# Designing a minibinder against a DUF1643 domain-containing protein

This site on the DUF1643 domain-containing protein from Bacillaceae poses a mixed chemical problem. Its largely helical surface places aromatic rings beside lysines and acidic residues, so a binder must cover greasy patches while accommodating nearby charges. All structures and binding effects here are model predictions, and experiments could show otherwise.

Target sequence: MPVFYPDYVETPTECIIESVNDQISSRKLLSAKLKNNYNNKFLYIMMNPSKANHHNSDKTINKCASMTYNDLSHLKVGQFSIVNVYPFYESKSAGLNDVLFKVKGISESVYFKELFANLYGIKQAIEGSDHVLLATGGIPKSIADQKEYQFILDTIVSYVESSKGVAFLGTSKNYKGRYVLQKKYAYHICPNGNPNTIDKIKLHKVQNGQFVDIPDEKEITLTI

Starting binder sequence: MSELEKLLEKDFLRFDDETLEKIEKIFLKHYRKLGSDNPKARYAFRLVIKFLKDEHKESKANGNPLDKETADAAKASIDFFAAQKKLFEKES

Structure prediction before any mutation:
């Protein structure tokens, strides 16, 4: 059953979607304008695309849409965008490794060209946004090359540090209000597909590859 | 690394043997400053150099200039290495 975008999102959304082969597609960018006359741009950085495209949404994208429209209006955000560590569509984190192997099976050259072109697109998206929220989660246990993921993530954090110096992180009562997973990682915005788990966000300084609390910044409580 | 970024910003630059040699020289210069026995630097260097050599081989077989997607990917691969270089320097 398709998931629709909320009425306050302009459709079709703008997506950079490409076929990698007959079975695998990539999404390197999703951008959605909101029906609110605001001009600021908000970027979410996640793990990989699930289902959302120009016409259909998913639970994660609708969490981002609701949060942006309802909870971030004080930042005057009129557009949000999604980029991902891996650009390949896969709804289940357990299936991600198989997708990576299939792309690498085409050729290693195709695989790394996709990864590095995606990473460059992330750089451009960070530079073109007014605000960034990191929501990649920790290193996925299901993938074979965890070092690769870690190094891509380190590069993304470096881009955020150089361009913005700050990023939003999310937390939950389930995490006892901690914003940083294992002293290094952002929590996913919609863990286990549950849009209600993450209920607060707060701006953090990005310094020396680390997320550092900013005592004077206030938490933003999300509408659930 | 700005040297390599400037080289890759030229539109329609051919990815020929001479271009690969220039890229490798600049990249090796930065790798040598890191110390070649750092495992993180070694992993990132090997991955990026293999990527660039593979793209050169494909480009040469096709007689094509360096297209934008390949140039963008090459720039990001440099950033991928540079991020690990920066982290290593802080550990030292």
């Amino acid at each position: 059953m398709p998931v629709f975008y909320p009425d306050y999102v302009e459709t079709p959304t703008e997506c950079i979607i490409e076929s990698v082969n007959d079975q695998i597609s990539s999404r390197k960018l999703l951008s959605a304008k909101l029906k609110n006359n605001y001009n600021n741009k908000f970027l979410y950085i996640m793990m990989n695309p699930s289902k959302a495209n120009h016409h259909n949404s998913d639970k994660t994208i609708n969490k981002c849409a609701s949060m942006t429209y309802n909870d971030l209006s004080h930042l005057k955000v009129g557009q949000f965008s999604i980029v991902n560590v891996y650009p390949f569509y896969e709804s289940k984190s357990a299936g991600l490794n198989d997708v990576l192997f299939k792309v690498k099976g085409i050729s290693e050259s195709v695989y790394f060209k996709e990864l590095f072109a995606n990473l460059y697109g992330i750089k451009q998206a960070i530079e073109g946004s007014d605000h960034v929220l990191l929501a990649t989660g920790g290193i996925p246990k299901s993938i074979a090359d965890q070092k690769e993921y870690q190094f891509i993530l380190d590069t993304i954090v470096s881009y955020v540090e150089s361009s913005k110096g700050v990023a939003f992180l999310g937390t939950s009562k389930n995490y006892k209000g901690r914003y940083v997973l294992q002293k290094k990682y952002a929590y996913h915005i919609c863990p286990n597909g549950n849009p209600n788990t993450i209920d607060k966000i707060k701006l953090h300084k990005v310094q020396n590859g680390q997320f550092v609390d900013i005592p004077d910044e206030k938490e933003i409580t999300l509408t659930i | 690394m700005s040297e390599l970024e400037k080289l890759l910003e030229k539109d329609f630059l051919r990815f020929d043997d001479e271009t690969l040699e220039k890229i490798e020289k600049i990249f090796l210069k930065h790798y040598r400053k890191l110390g070649s026995d750092n495992p993180k630097a070694r992993y990132a260097f090997r991955l990026v150099i293999k990527f660039l050599k593979d793209e050169h081989k494909e480009s040469k077989a096709n007689g094509n200039p360096l297209d934008k997607e390949t140039a963008d990917a090459a720039k990001a691969s440099i950033d991928f290495f540079a991020a690990q270089k920066k982290l290593f320097e802080k550990e030292s």

The 92-residue binder meets the target through helices 3 and 4. Each mutant is compared with the baseline, the best design so far.

## Glu55 to Tyr and Ala73 to Val

Binder Glu55, in helix 3, hydrogen-bonds to target Ser109, while Ala73, in helix 4, rests against target Phe116 and Ala117. Once both mutations are made, the predicted interaction is severely undermined.

Tyr55 lies against target Lys113, which loses its salt bridge to binder Asp67. Val73 keeps only target Ala117, and its branched side chain may fit this close approach poorly.

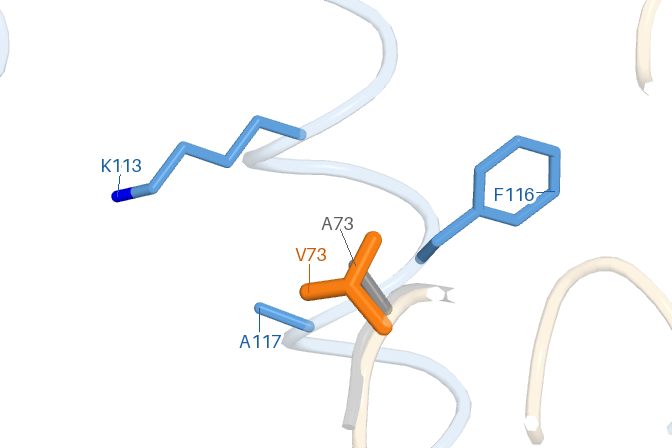
Ala73 to Val near target Lys113, Phe116 and Ala117, with the old side chain gray, the new one orange and target residues blue. In every panel, a dashed line is a polar contact in that particular model; the discussion ignores those that don't recur across predictions.

## Tyr43 to Arg and Ala73 to Pro

Binder Tyr43, in helix 3, hydrogen-bonds to target Asp145 and touches Lys147 and Phe151. Ala73 sits on target Phe116 and Ala117. The substitutions greatly reduce predicted affinity.

Arg43 finds no stable partner. Pro73 keeps alanine's contacts, but proline lacks a backbone NH and may distort the helix. Either mutation could be responsible.

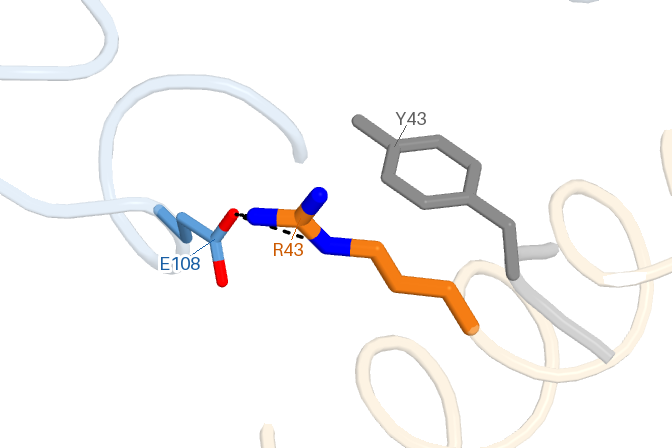
Tyr43 to Arg near target Glu108, with the old binder laid onto the new pose.

## Asp54 to Ser and Asp79 to Tyr

Binder Asp54, in helix 3, lies near the like charge of target Glu108. Asp79, in helix 4, forms a salt bridge with target Lys123 and a hydrogen bond with Tyr159. Here the takeaway is that modelled binding deteriorates sharply.

Ser54 only grazes target Ser109, and Tyr79 leans on target Lys123 and Tyr159. The rigid ring may be awkward there, since binder Glu69 also loses packing farther along the helix.

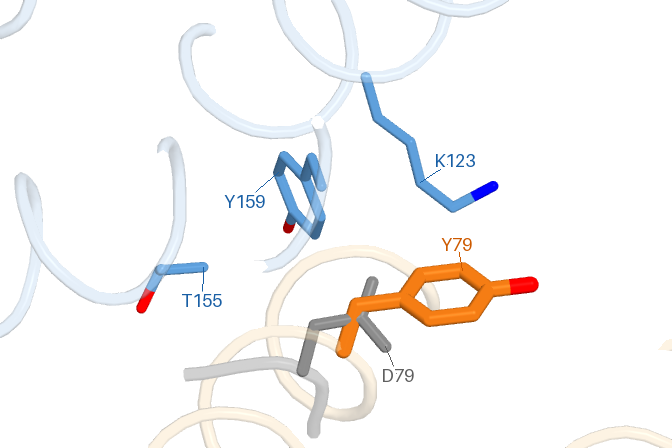
Asp79 to Tyr beside target Lys123, Thr155 and Tyr159.

## Ser77 to Ala and Leu87 to Met

In binder helix 4, Ser77 touches target Phe116 and Leu87 touches target Asp154. The predicted outcome for this mutant is a loss of affinity.

Both new side chains keep the same partners, so the contacts leave the loss unexplained.

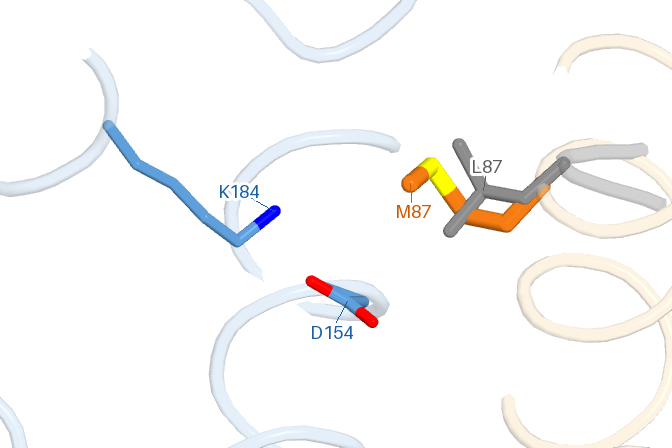
Leu87 to Met near target Asp154 and Lys184.

## Phe51 to Ala and Lys75 to Asp

Binder Phe51, in helix 3, nestles among target Phe112, Lys113 and Phe116. Lys75, in helix 4, lies against target Tyr120. With these mutations, the computed interaction is badly weakened.

The mutant cannot be placed on the target with confidence. Alanine probably leaves a gap in the aromatic cluster, and aspartate lacks lysine's long chain for covering a ring.

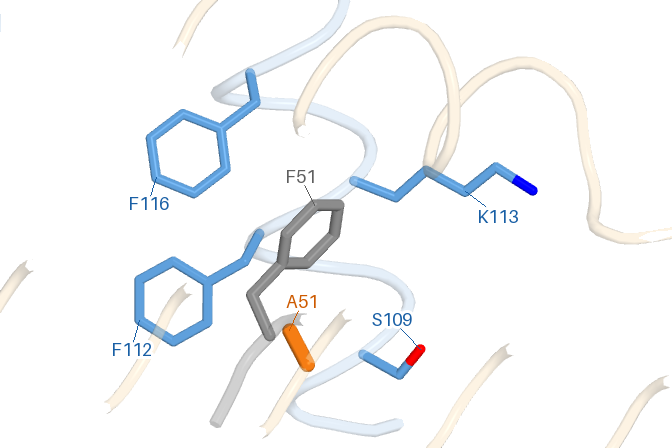
Phe51 to Ala, laid onto the earlier design's pose, with target Ser109, Phe112, Lys113 and Phe116.

## Phe80 to Asn and Lys90 to Arg

In binder helix 4, Phe80 contacts target Phe116, Phe151 and Ile152, and Lys90 hydrogen-bonds to target Asn208 in a loop. The pair lowers expected affinity by a wide margin.

Asn80 keeps target Phe116 and hydrogen-bonds to Thr155, while Arg90 gains a salt bridge to target Glu161. These polar gains probably cannot repay the lost hydrophobic burial.

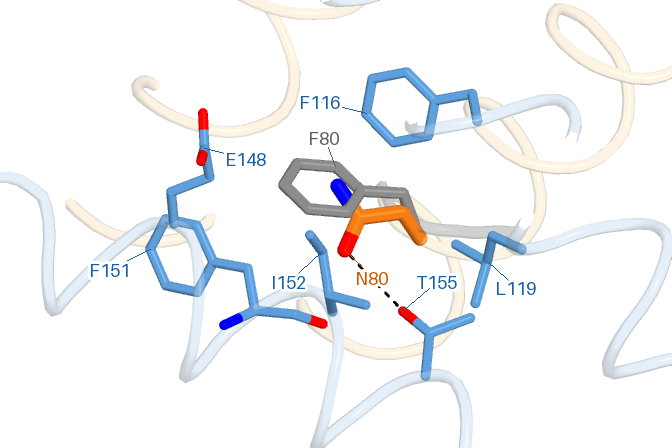
Phe80 to Asn among target Phe116, Leu119, Glu148, Phe151, Ile152 and Thr155.

## Glu55 to Met and Ala76 to Gly

Binder Glu55 hydrogen-bonds to target Ser109, and Ala76, in helix 4, presses against target Phe116, Leu119 and Tyr120. The upshot is that predicted binding improves, and both mutations enter the baseline.

Gly76 makes only faint contact. Met55 packs against target Lys113, which also gains a salt bridge to binder Glu58 and packing from binder Thr70 and Ala73. Flexible methionine may suit the lysine's hydrocarbon stem better than tyrosine does, and glycine may let helix 4 settle closer. Their contributions cannot be separated.

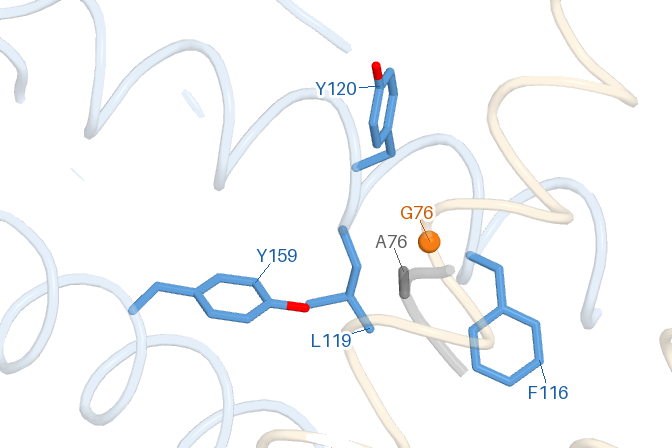
Ala76 to Gly facing target Phe116, Leu119, Tyr120 and Tyr159.

## Tyr43 to His and Leu87 to Lys

Binder Tyr43 now touches only target Phe151, and Leu87 rests on target Asp154. For this mutant, the prediction is a drop in affinity.

His43 hydrogen-bonds to target Asp145 and touches Lys147 and Phe151, while Lys87 forms a salt bridge with target Asp154. Such polar pairs compete with water and may add little. Binder Phe80 also loses contact with target Thr155.

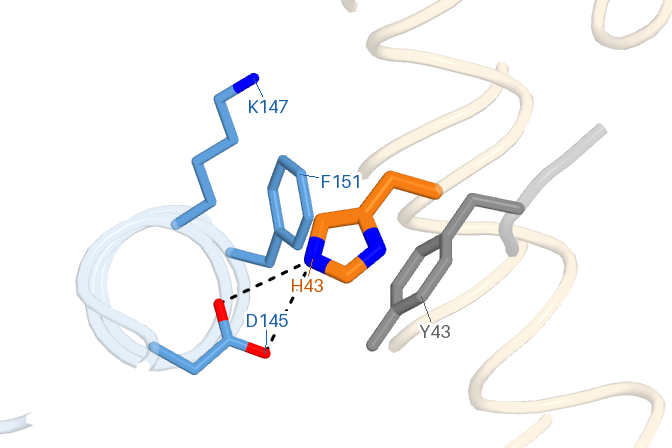
Tyr43 to His beside target Asp145, Lys147 and Phe151.

## Glu69 to Leu and Phe80 to Thr

Binder Glu69, in helix 4, pairs with target Lys28 but sits near the acidic Glu18 and Glu114. Phe80 now spans target Phe116, Leu119, Phe151 and Thr155. Once both are replaced, the modelled interaction is weakened.

Leu69 touches target Lys113 and Glu114, shedding attraction and repulsion alike. Thr80 gains a backbone hydrogen bond to target Tyr159 but loses Leu119, suggesting that it underfills the pocket.

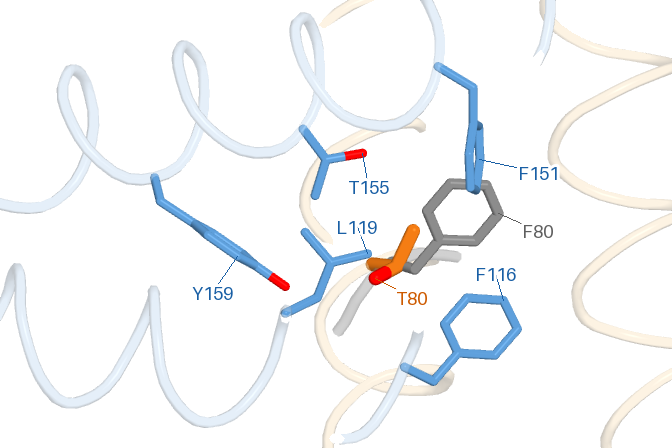
Phe80 to Thr among target Phe116, Leu119, Phe151, Thr155 and Tyr159.

## Phe51 to Trp and Phe80 to Leu

Binder Phe51 contacts target Phe112, Lys113 and Phe116, and Phe80 occupies the pocket between target Phe116 and Phe151. These substitutions cut predicted affinity steeply.

Trp51 holds no lasting contact, and Leu80 reaches target Ile152 but loses Phe116 and Thr155. Binder Met55, Glu58 and Thr70 all lose contacts with target Lys113. Shape evidently matters as well as hydrophobicity, though either mutation could dominate.

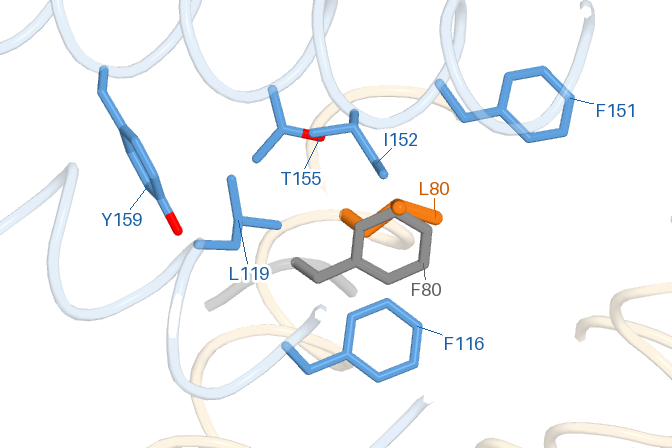
Phe80 to Leu among target Phe116, Leu119, Phe151, Ile152, Thr155 and Tyr159.

## Lys50 to Arg and Lys75 to Glu

Binder Lys50, in helix 3, forms a salt bridge with target Glu108, and Lys75 lies on target Tyr120. The takeaway is that computed binding becomes much worse.

Both partners are retained, although binder Met55 leaves target Lys113. The contacts hardly explain so large a loss. Both mutants with an acid at binder position 75 fare poorly, hinting that the ring prefers a positive neighbor.

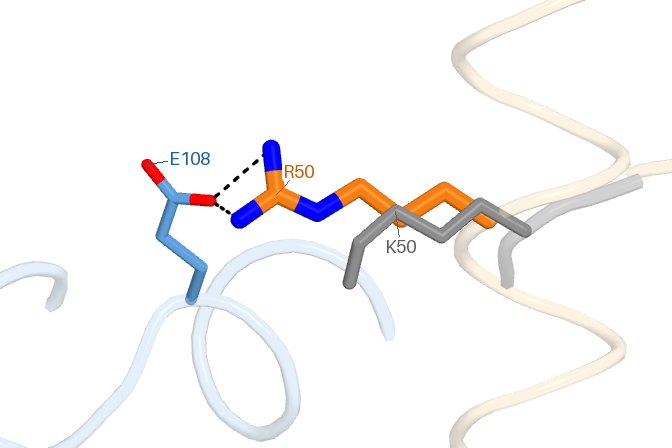
Lys50 to Arg beside target Glu108.

## Thr70 to Ala and Asp79 to Leu

In binder helix 4, Thr70 hydrogen-bonds to target Lys113, while Asp79 forms a salt bridge with target Lys123 and touches Tyr159. The predicted outcome is a gain of affinity, and both mutations are carried forward.

Ala70 still touches target Lys113. Leu79 gives up the salt bridge but packs against target Tyr120, Lys123 and Tyr159. Leucine plausibly fits between the rings better than bulky tyrosine, and both new residues favor a helix more than those they replace.

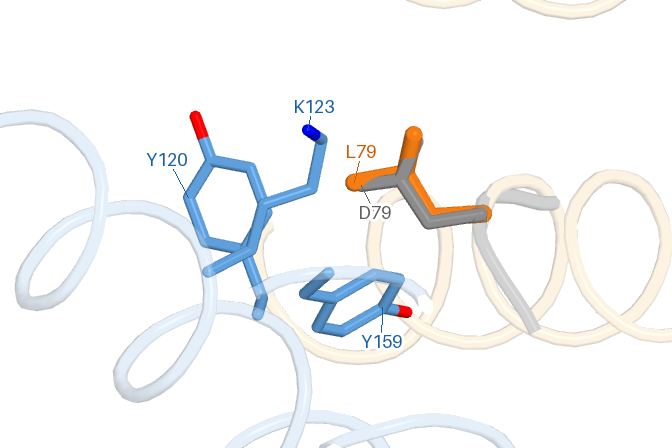
Asp79 to Leu among target Tyr120, Lys123 and Tyr159.

## Phe80 to Thr and Gln84 to Asn

Binder Phe80 contacts target Phe116, Leu119, Phe151 and Thr155. Gln84, one turn along, hydrogen-bonds to target Thr155 and the Phe151 backbone. With both shortened, the expected interaction is heavily undermined.

Thr80 again loses target Leu119, and Asn84 loses the backbone hydrogen bond. Two smaller neighbors probably leave this patch loosely filled.

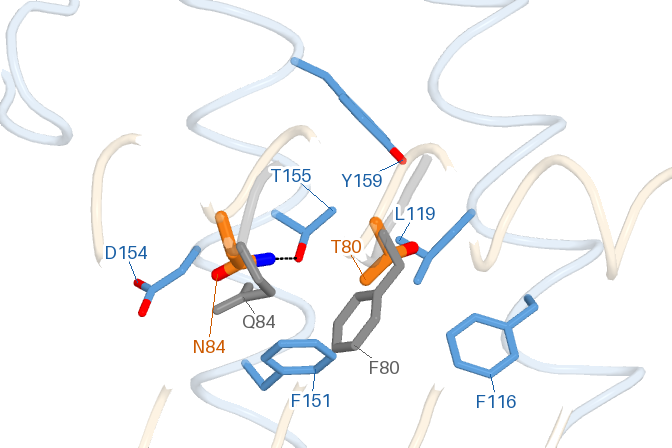
Phe80 to Thr and Gln84 to Asn, with target Phe116, Leu119, Phe151, Asp154, Thr155 and Tyr159.

## Glu69 to Leu and Glu91 to Gln

Binder Glu69 sits among target Glu18, Lys28, Lys113 and Glu114, while Glu91, also in helix 4, has no regular partner. The substitutions are roughly neutral for predicted affinity and are not kept.

Leu69 touches only target Lys113, and Gln91 stays unengaged. Lost attraction and relieved repulsion may cancel, which points to Thr80 as the likelier cost in the earlier Leu69 mutant.

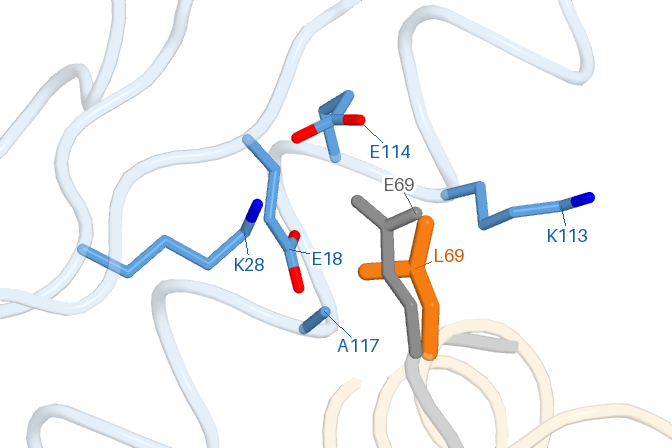
Glu69 to Leu near target Glu18, Lys28, Lys113, Glu114 and Ala117.

## Glu69 to Leu and Gln84 to Asn

Binder Glu69 has the same charged neighbors, and Gln84 bridges target Phe151 and Thr155. The upshot is that modelled binding deteriorates.

Leu69 again touches target Lys113. Asn84 keeps its hydrogen bond to target Thr155 but loses Phe151 entirely. Since Leu69 is tolerated alongside Gln91, asparagine's shorter reach is the likely cause.

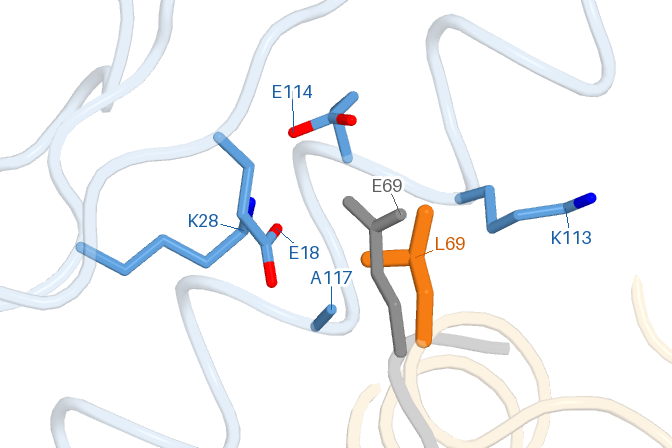
Glu69 to Leu, with target Glu18, Lys28, Lys113, Glu114 and Ala117 drawn.

## What this target wants from a binder

The best design carries Glu55 to Met, Thr70 to Ala, Ala76 to Gly and Asp79 to Leu. Its predicted binding is far better than the starting design's, and its interface is modelled with confidence.

Final binder sequence: MSELEKLLEKDFLRFDDETLEKIEKIFLKHYRKLGSDNPKARYAFRLVIKFLKDMHKESKANGNPLDKEAADAAKGSILFFAAQKKLFEKES

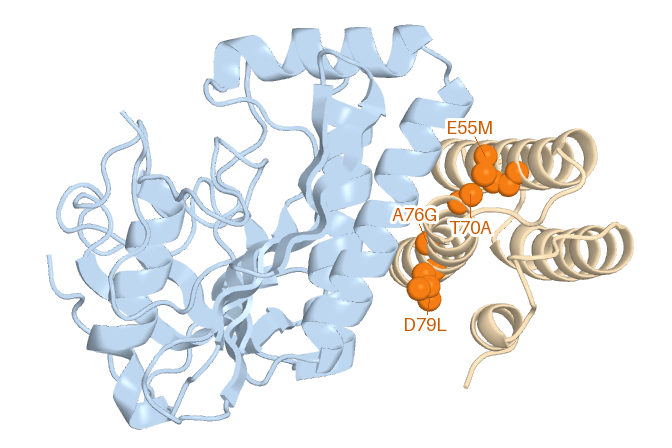
The final complex, with the target pale blue, the binder pale orange and side chains that differ from the start as orange spheres.

The predictions favor a hydrophobic core in which binder Leu47, Phe51 and Phe80 cover target Phe112, Phe116, Leu119 and Phe151. Around it, they favor binder Met55 and Glu58 at target Lys113, Leu79 between target Tyr120 and Tyr159, and Gln84 reaching target Phe151 and Thr155. Small residues suit binder positions 70, 73 and 76, while position 69 accepts glutamate or leucine.

Because the mutations come in pairs, most single-position preferences remain inferences. Within that limit, the predictions argue against replacing binder Phe51 or Phe80, putting valine or proline at 73, placing an acid at 75 or shortening Gln84. They also disfavor trading hydrophobic packing for extra salt bridges.